Fitting a nanobody to a DUF2383 domain-containing protein

The site on this Flavobacteriaceae protein is mostly helical and mixes leucines and other hydrophobic residues with lysines, glutamates and asparagines. A binder must cover the greasy parts without stranding polar groups away from water. All structures and binding effects here are computer predictions, not measurements.

Target: MIHTDETTKETVSTLEGLISILEDGKLGYTNAAEHVENPAIKADFLEYARERALFIVEIQDEINKLGKSTDTSGGGPLGALHRTWIDIKSSFTGGDTEAIINACITGEEAAIEKYKMALEKNELELNQIAVVSKHLNSIENTLAKIKAKKLS

Starting nanobody: QVQLQESGGGLVQAGGSLRLSCAASGRTDSLIVMGWFRQAPGKEREFVAAIPWIVDSTKYVDSVKGRFTISRDNSKNTVYLEMNSLKPEDTAVYYCGATSVGFWGSKVEDLFPYWGQGTQVTVSS

Co-folded model of the target and the binder:
Amino acid sequence: MIHTDETTKETVSTLEGLISILEDGKLGYTNAAEHVENPAIKADFLEYARERALFIVEIQDEINKLGKSTDTSGGGPLGALHRTWIDIKSSFTGGDTEAIINACITGEEAAIEKYKMALEKNELELNQIAVVSKHLNSIENTLAKIKAKKLS
Amino acid sequence: QVQLQESGGGLVQAGGSLRLSCAASGRTDSLIVMGWFRQAPGKEREFVAAIPWIVDSTKYVDSVKGRFTISRDNSKNTVYLEMNSLKPEDTAVYYCGATSVGFWGSKVEDLFPYWGQGTQVTVSS
């Protein structure tokens, strides 16, 4: 496939948006783990944070492949101003496990939406489609596990 | 382990249509992306179309856009390729491929660890 400079910039922007939501999720799970007392839930949240860190690396690798195919000087990117997980920290101060779980559910639902939008834009090449789809499957599974904690 | 079985190939005249099917069995709960590839005699296998398992977004090689449609039926663990306006250059063995949750790779052939045995499509003029 022949990539234009405009198409590559759109793809990189989309992938950077996924990194932003993944960074929010990594921080969110790290903070959630600090505030829950149940050791099994704490271990799960730390595992989910580590998984988000891995996902970030995988997206960065895809961006690097695209960056090597362009000679554009980057502008000064401004980080995302709105954060899907931004309200989670305020929920953690009370140590309320149910509030923490609900915040994680909200954050994961936003991440899933962002991932689905990325796939639906039809800007991604096959390699990126595979990586992004793998992440989406894992995040959906994590959401199901978190919802199950709420019901137990 | 995922097993893939293609069907629906055959001989068709230029301008005609065919519908290929690929049924998945085994650990189908691990499926992430399914796709179609083709290999003409003396050529390397090339990508044709792909569809993620949980969204309806599709990707096509430019030479088939507007003529081929990939779709899926999750209840049957099956992906389809509807091929219209067929040309002699579409003649090839068509392979179904699948990616699963354990996947990690940097090349296209490494992206799809599971393959069917192929089905022949022949388009005569």

Numbering is sequential along each chain, not by an antibody scheme. Every change is in the nanobody, and each mutant is compared with the working design, the best so far.

1. Q: What do p.Ile32Asn and p.Val55Trp do? Ile32 in CDR1 rests on target Ser133, Lys134 and Asn137, and Val55 in CDR2 on target Lys116 and Leu119. A: They bring a large predicted loss, with no reliable pose. Asparagine may cover its patch poorly, or tryptophan may be too bulky.

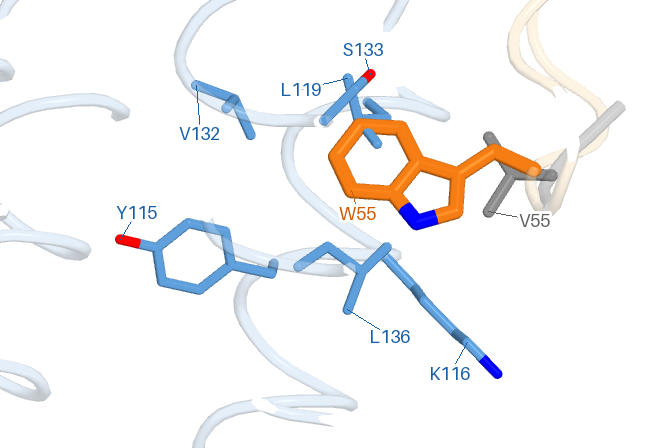
Overlay of p.Val55Trp on the earlier pose near target Lys116, Leu119 and Leu136, with the old side chain gray, the new orange and target residues blue. Here and below, any dashes link polar atoms that lie close in one sampled model; a bond that most other predictions lack is treated as absent in the text.

2. Q: How do p.Ser57Gly, p.Thr58Val and p.Val101Asn fare? Ser57 hydrogen-bonds to the backbone of target Leu119, Thr58 grazes target Asn122, and Val101 in CDR3 grazes target Lys134 and Asn137. A: The mutant is a poorer predicted binder. Gly57 only brushes target Leu119 and Glu120, while the other changed positions stay peripheral. Glycine may loosen CDR2.

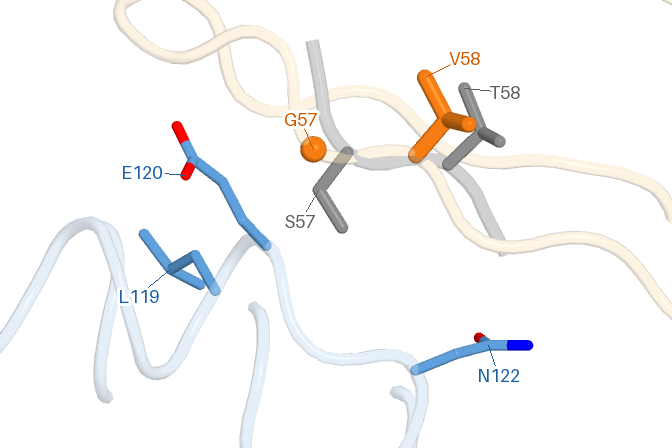
Changes p.Ser57Gly and p.Thr58Val beside target Leu119, Glu120 and Asn122.

3. Q: What follows from p.Ile54His, p.Val55Ala and p.Leu111Pro? The old side chains lie against target Leu136, Lys116 and Leu119, and Asn127, respectively. A: They are predicted to impair binding severely, and the pose becomes uncertain. Alanine offers less hydrophobic surface and proline could distort CDR3, but their effects cannot be separated from the histidine's.

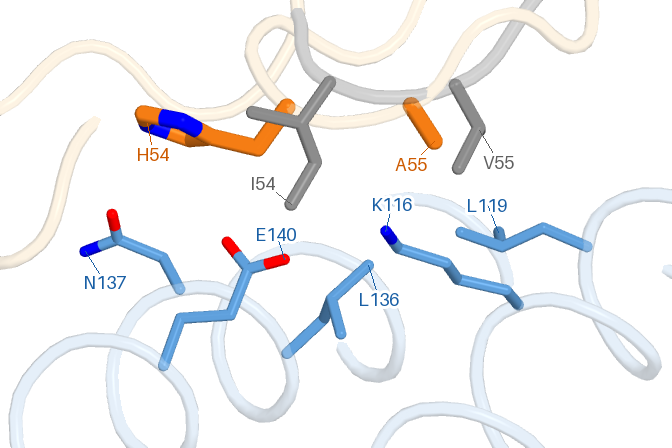
Changes p.Ile54His and p.Val55Ala near target Lys116, Leu119 and Leu136.

4. Q: What about p.Ile54Val, p.Ser57Arg, p.Val101Ile and p.Trp104Val? Ile54 meets target Leu136, Ser57 bonds to target Leu119, Val101 skims target Lys134 and Asn137, and Trp104 leans on target Glu58. A: This mutant scores below the working design. Val54 keeps its contact, Arg57 hydrogen-bonds to target Asn122 and the Glu120 backbone, Ile101 presses on target Lys134, and Val104 moves to target Ala130, Val131 and Lys134. These richer contacts do not explain the loss.

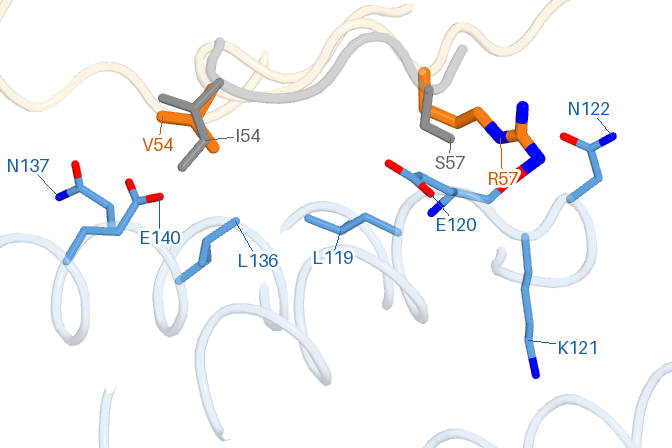
Changes p.Ser57Arg and p.Ile54Val with target Glu120, Asn122 and Leu136.

5. Q: What happens with p.Ile54Gln and p.Ser57Ala, where Ile54 sits on target Leu136 and Ser57 bonds to the target's Leu119 backbone? A: The pair is a predicted gain and is carried forward. Gln54 reaches target Asn137 as well as Leu136, and Ala57 rests on target Leu119, so the serine's bond is dispensable here. A long, flexible side chain at 54 may suit this partly polar patch.

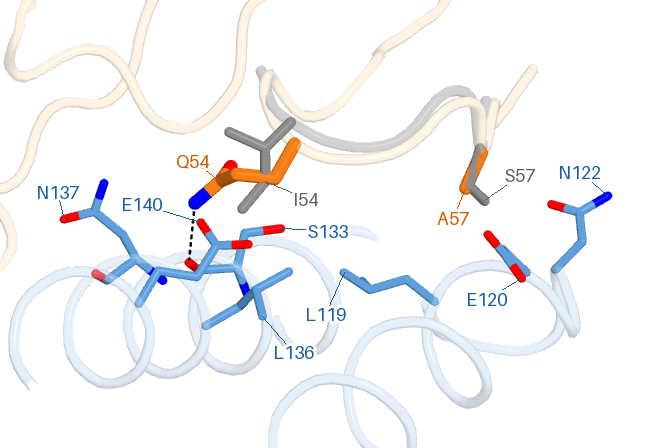
Changes p.Ile54Gln and p.Ser57Ala near target Leu119, Leu136 and Asn137.

6. Q: How do p.Ile32Leu, p.Pro52Ile and p.Gly102Arg compare? Ile32 covers target Ser133 and Lys134, Pro52 just reaches target Ile129 and Ser133, and Gly102 has no lasting contact. A: The mutant is a better predicted binder and becomes the working design. Leu32 adds target Asn137, Ile52 settles against target Leu119 and Ile129, and Arg102 grazes target Lys134. Ala57 leaves target Leu119, while Val55 gains target Glu120. Better hydrophobic coverage is a plausible cause.

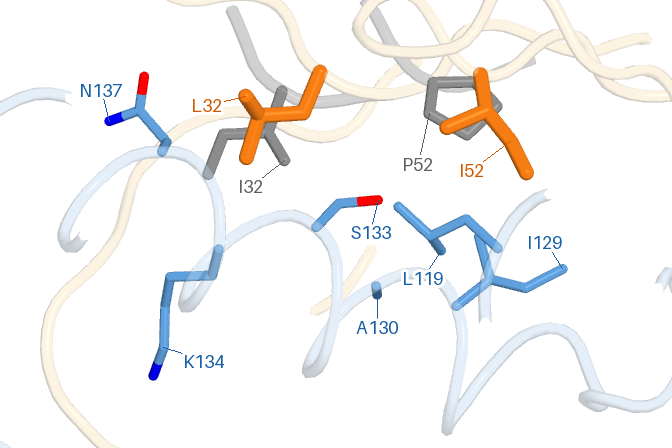
Changes p.Ile32Leu and p.Pro52Ile with target Leu119, Ile129, Ser133, Lys134 and Asn137.

7. Q: What is the effect of p.Leu32Ser and p.Val55Tyr? Leu32 spans target Ser133, Lys134 and Asn137, and Val55 meets target Lys116, Leu119 and Glu120. A: They are predicted to be very harmful, leaving no dependable pose. As in mutant 1, a smaller polar residue at 32 accompanies an aromatic at 55, and either could spoil the fit.

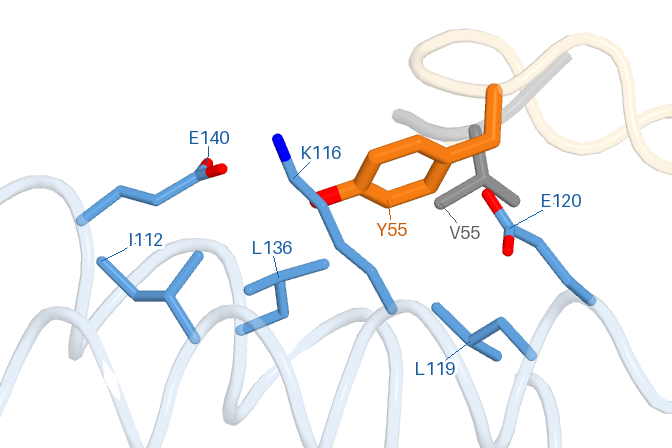
Overlay of p.Val55Tyr on the earlier pose near target Lys116, Leu119 and Glu120.

8. Q: Where do p.Leu32Ala, p.Thr58Met and p.Phe103Leu lead? Leu32 covers that same patch, while Thr58 and Phe103 lightly touch target Asn122 and Lys134, respectively. A: The result is a large predicted loss. Ala32 only grazes target Ser133, Met58 stays marginal, and Leu103 loses touch. With Val55 intact, this suggests that position 32 needs bulk, though the other changes may contribute.

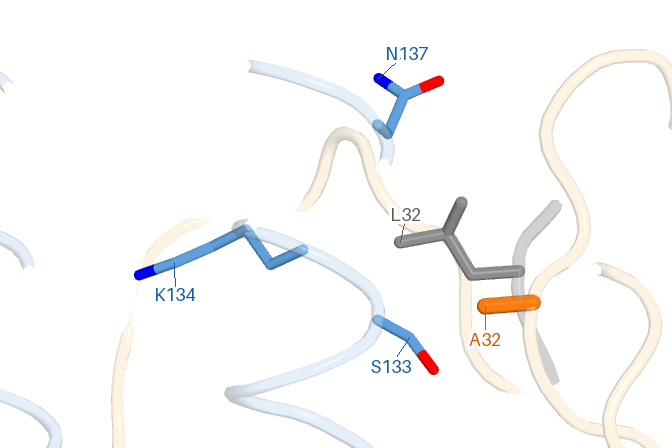
Change p.Leu32Ala opposite target Ser133, Lys134 and Asn137.

9. Q: What comes of p.Gln54Trp, p.Val55Ile, p.Lys59Leu and p.Phe112Tyr? Gln54 hydrogen-bonds to target Ser133 and lies on Leu136, Val55 meets target Lys116, Leu119 and Glu120, Lys59 bonds to the target's Leu124 backbone, and Phe112 touches target Leu126. A: The mutant scores far below the working design and has no trustworthy pose. Leucine cannot make lysine's side-chain hydrogen bond, and the added bulk may crowd CDR2.

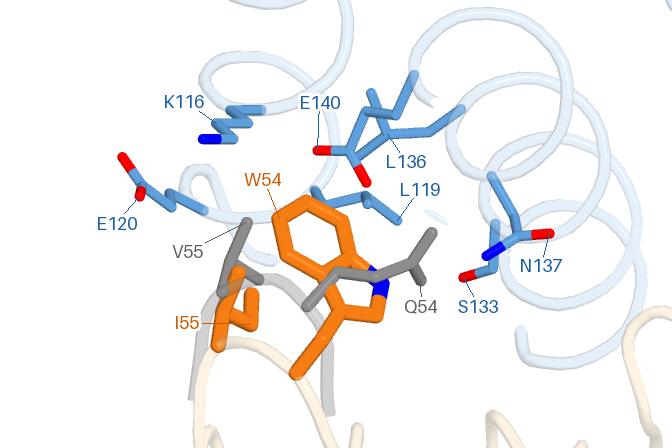
Changes p.Gln54Trp and p.Val55Ile near target Leu119, Ser133 and Leu136.

10. Q: How does the nanobody respond to p.Ile52Phe, p.Thr58His and p.Lys59Val? Ile52 contacts target Leu119 and Ile129, Thr58 skims target Asn122, and Lys59 bonds to target Leu124. A: It is a much poorer predicted binder, with an unresolved pose. The ring may not fit at 52, and valine at 59 has no side-chain donor.

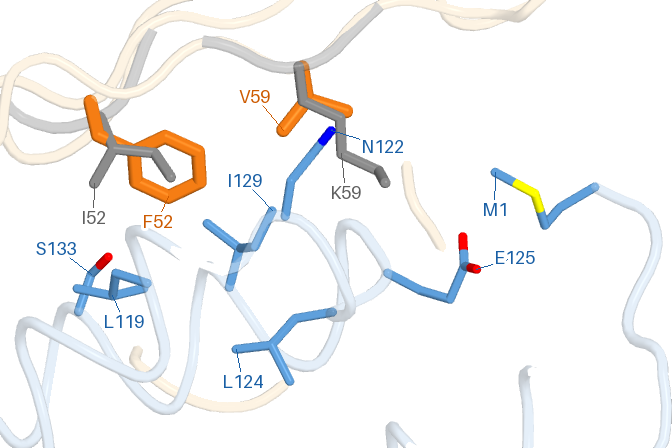
Overlay of p.Ile52Phe and p.Lys59Val on the earlier pose near target Leu119, Leu124 and Ile129.

11. Q: What do p.Thr99Ile, p.Ser106Asp, p.Glu109Leu and p.Pro113Asp do in CDR3? Thr99 grazes target Ala130, Ser106 grazes target Lys65, and the others make no stable contact. A: They are predicted to improve binding and are kept. Ile99 sits on target Ala130, while Asp106 forms a salt bridge with target Lys65 and a backbone hydrogen bond to target Asn127. Leu109 and Asp113 stay clear. Among other shifts, Val101's backbone bonds to target Lys134 and Phe103 meets target Val131, so a better-seated CDR3 may be responsible.

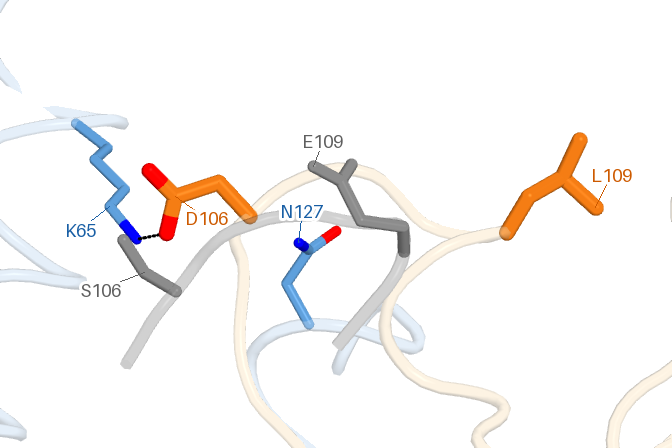
Changes p.Ser106Asp and p.Glu109Leu with target Lys65 and Asn127, the old binder overlaid on the new pose.

12. Q: What about p.Val55Ala, p.Thr58Gly and p.Lys59His? Val55 touches target Lys116, Leu119 and Glu120, Thr58 brushes target Asn122, and Lys59 bonds to target Leu124 and lies along Glu125. A: A large predicted loss follows. Ala55 retains only target Leu119, Gly58 loses contact, and His59 bonds to the target's Leu119 backbone and touches Ile129 instead. Shorter side chains probably weaken CDR2's hold.

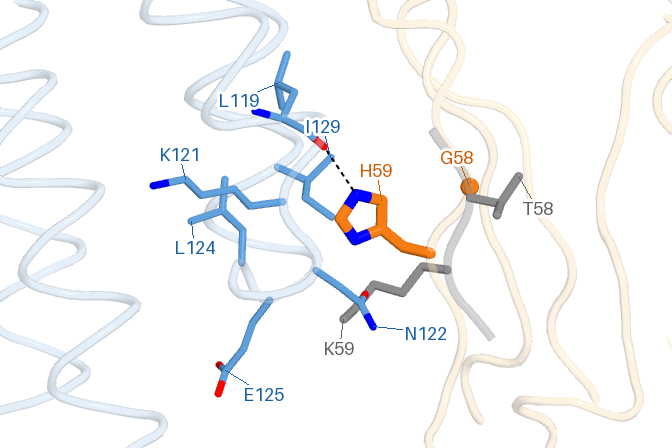
Changes p.Lys59His and p.Thr58Gly near target Leu119, Asn122, Leu124 and Glu125.

13. Q: How do p.Ile52Phe and p.Lys59Ile fare, given that Ile52 meets target Leu119 and Ile129, and Lys59 meets target Leu124 and Glu125? A: They are predicted to impair binding greatly, and no convincing pose emerges. This echoes mutant 10 with Thr58 untouched, pointing to the ring at 52, the missing lysine, or both.

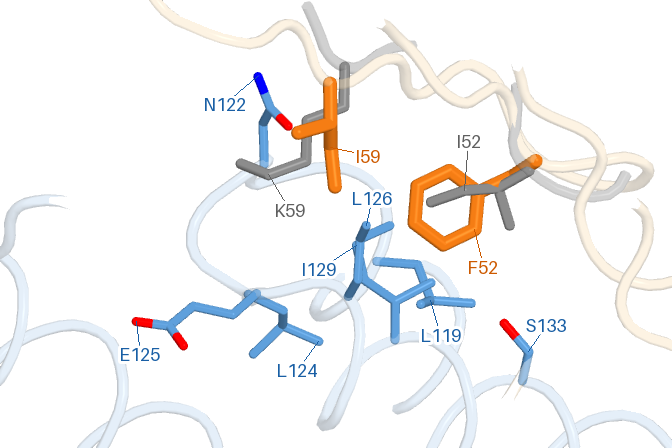
Changes p.Lys59Ile and p.Ile52Phe near target Leu119, Leu124, Glu125 and Ile129.

14. Q: What if p.Gln54Ile, p.Ile99Thr and p.Asp106Ser restore the starting residues? Gln54 now touches target Leu136 and bonds to Glu140, Ile99 covers target Ala130, and Asp106 engages target Lys65 and Asn127. A: The mutant scores far below the working design. Ile54 touches the same residues without the hydrogen bond, Thr99 and Ser106 disengage, and the Val101 and Phe103 contacts gained in mutant 11 vanish. The replaced residues appear to matter as a group.

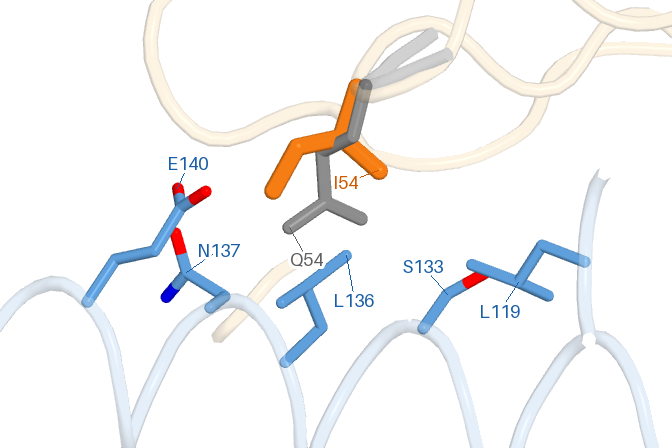
Change p.Gln54Ile beside target Leu136 and Glu140.

15. Q: What follows from p.Trp53Leu, p.Trp104Arg and p.Asp110Glu, at positions currently without lasting target contact? A: The set is predicted to be helpful and joins the working design. None of the new side chains holds a contact either, so the contacts leave this gain unexplained.

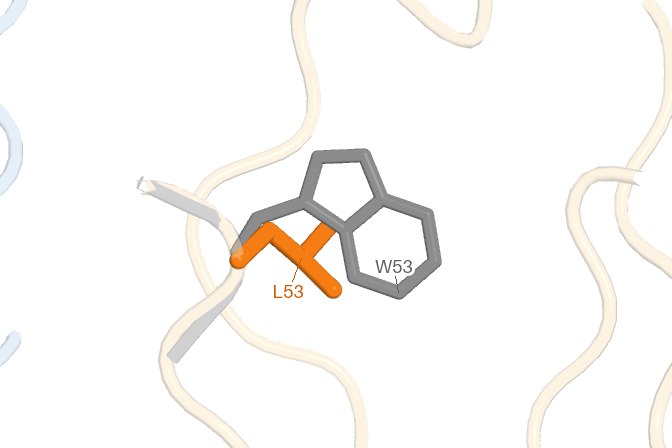
Change p.Trp53Leu, with no target residue near enough to draw.

16. Q: What do p.Gln54Met, p.Ser100Thr, p.Asp106Asn and p.Lys107Thr do? Gln54 bonds to the target's Ser133 backbone and touches Leu136, Asp106 pairs with target Lys65 but lies near Glu62, and Ser100 and Lys107 have no steady partner. A: They are predicted to be harmless but no improvement, and are not kept. Met54 rests on target Leu136 and Asn137, Asn106 hydrogen-bonds to target Lys65 and Asn127, Thr100 stays clear, and Thr107 grazes target Asn127. Relief from charge repulsion may offset the lost salt bridge.

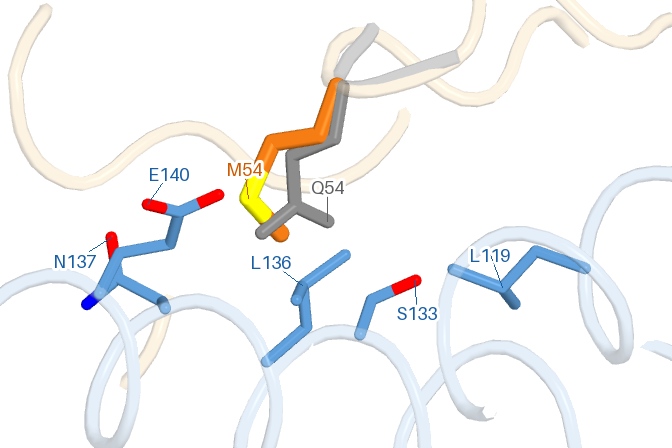
Change p.Gln54Met near target Ser133, Leu136 and Asn137.

The best design is mutant 15, which also carries the changes of mutants 5, 6 and 11. It is a far better predicted binder than the start, with a confidently modelled interface.

Final nanobody: QVQLQESGGGLVQAGGSLRLSCAASGRTDSLLVMGWFRQAPGKEREFVAAIILQVDATKYVDSVKGRFTISRDNSKNTVYLEMNSLKPEDTAVYYCGAISVRFRGDKVLELFDYWGQGTQVTVSS

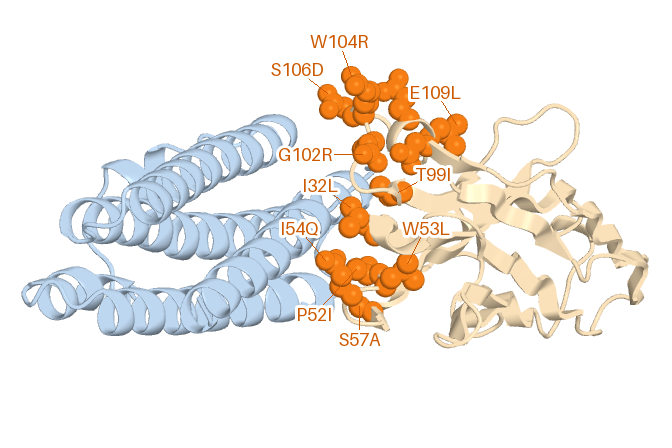
The final complex, with the target pale blue, the binder pale orange and side chains differing from the start as orange spheres.

What does this target want? Since changes always came in groups, each preference is an inference. The predictions favor medium-sized aliphatic side chains: Leu32 on target Ser133, Lys134 and Asn137, Ile52 on target Leu119 and Ile129, Val55 on target Lys116, Leu119 and Glu120, and Ile99 on target Ala130. Binder Phe47, Val108 and Leu111 cover target Leu126, and Phe103 covers target Ala130, Val131 and Lys134.

They also favor Lys59 bonding to the target's Leu124 backbone, a long, flexible glutamine or methionine at 54 beside target Leu136, and aspartate or asparagine at 106 facing target Lys65. They disfavor small or polar residues at 32, aromatic rings at 52, 54 or 55, shrinking Val55, and replacing Lys59.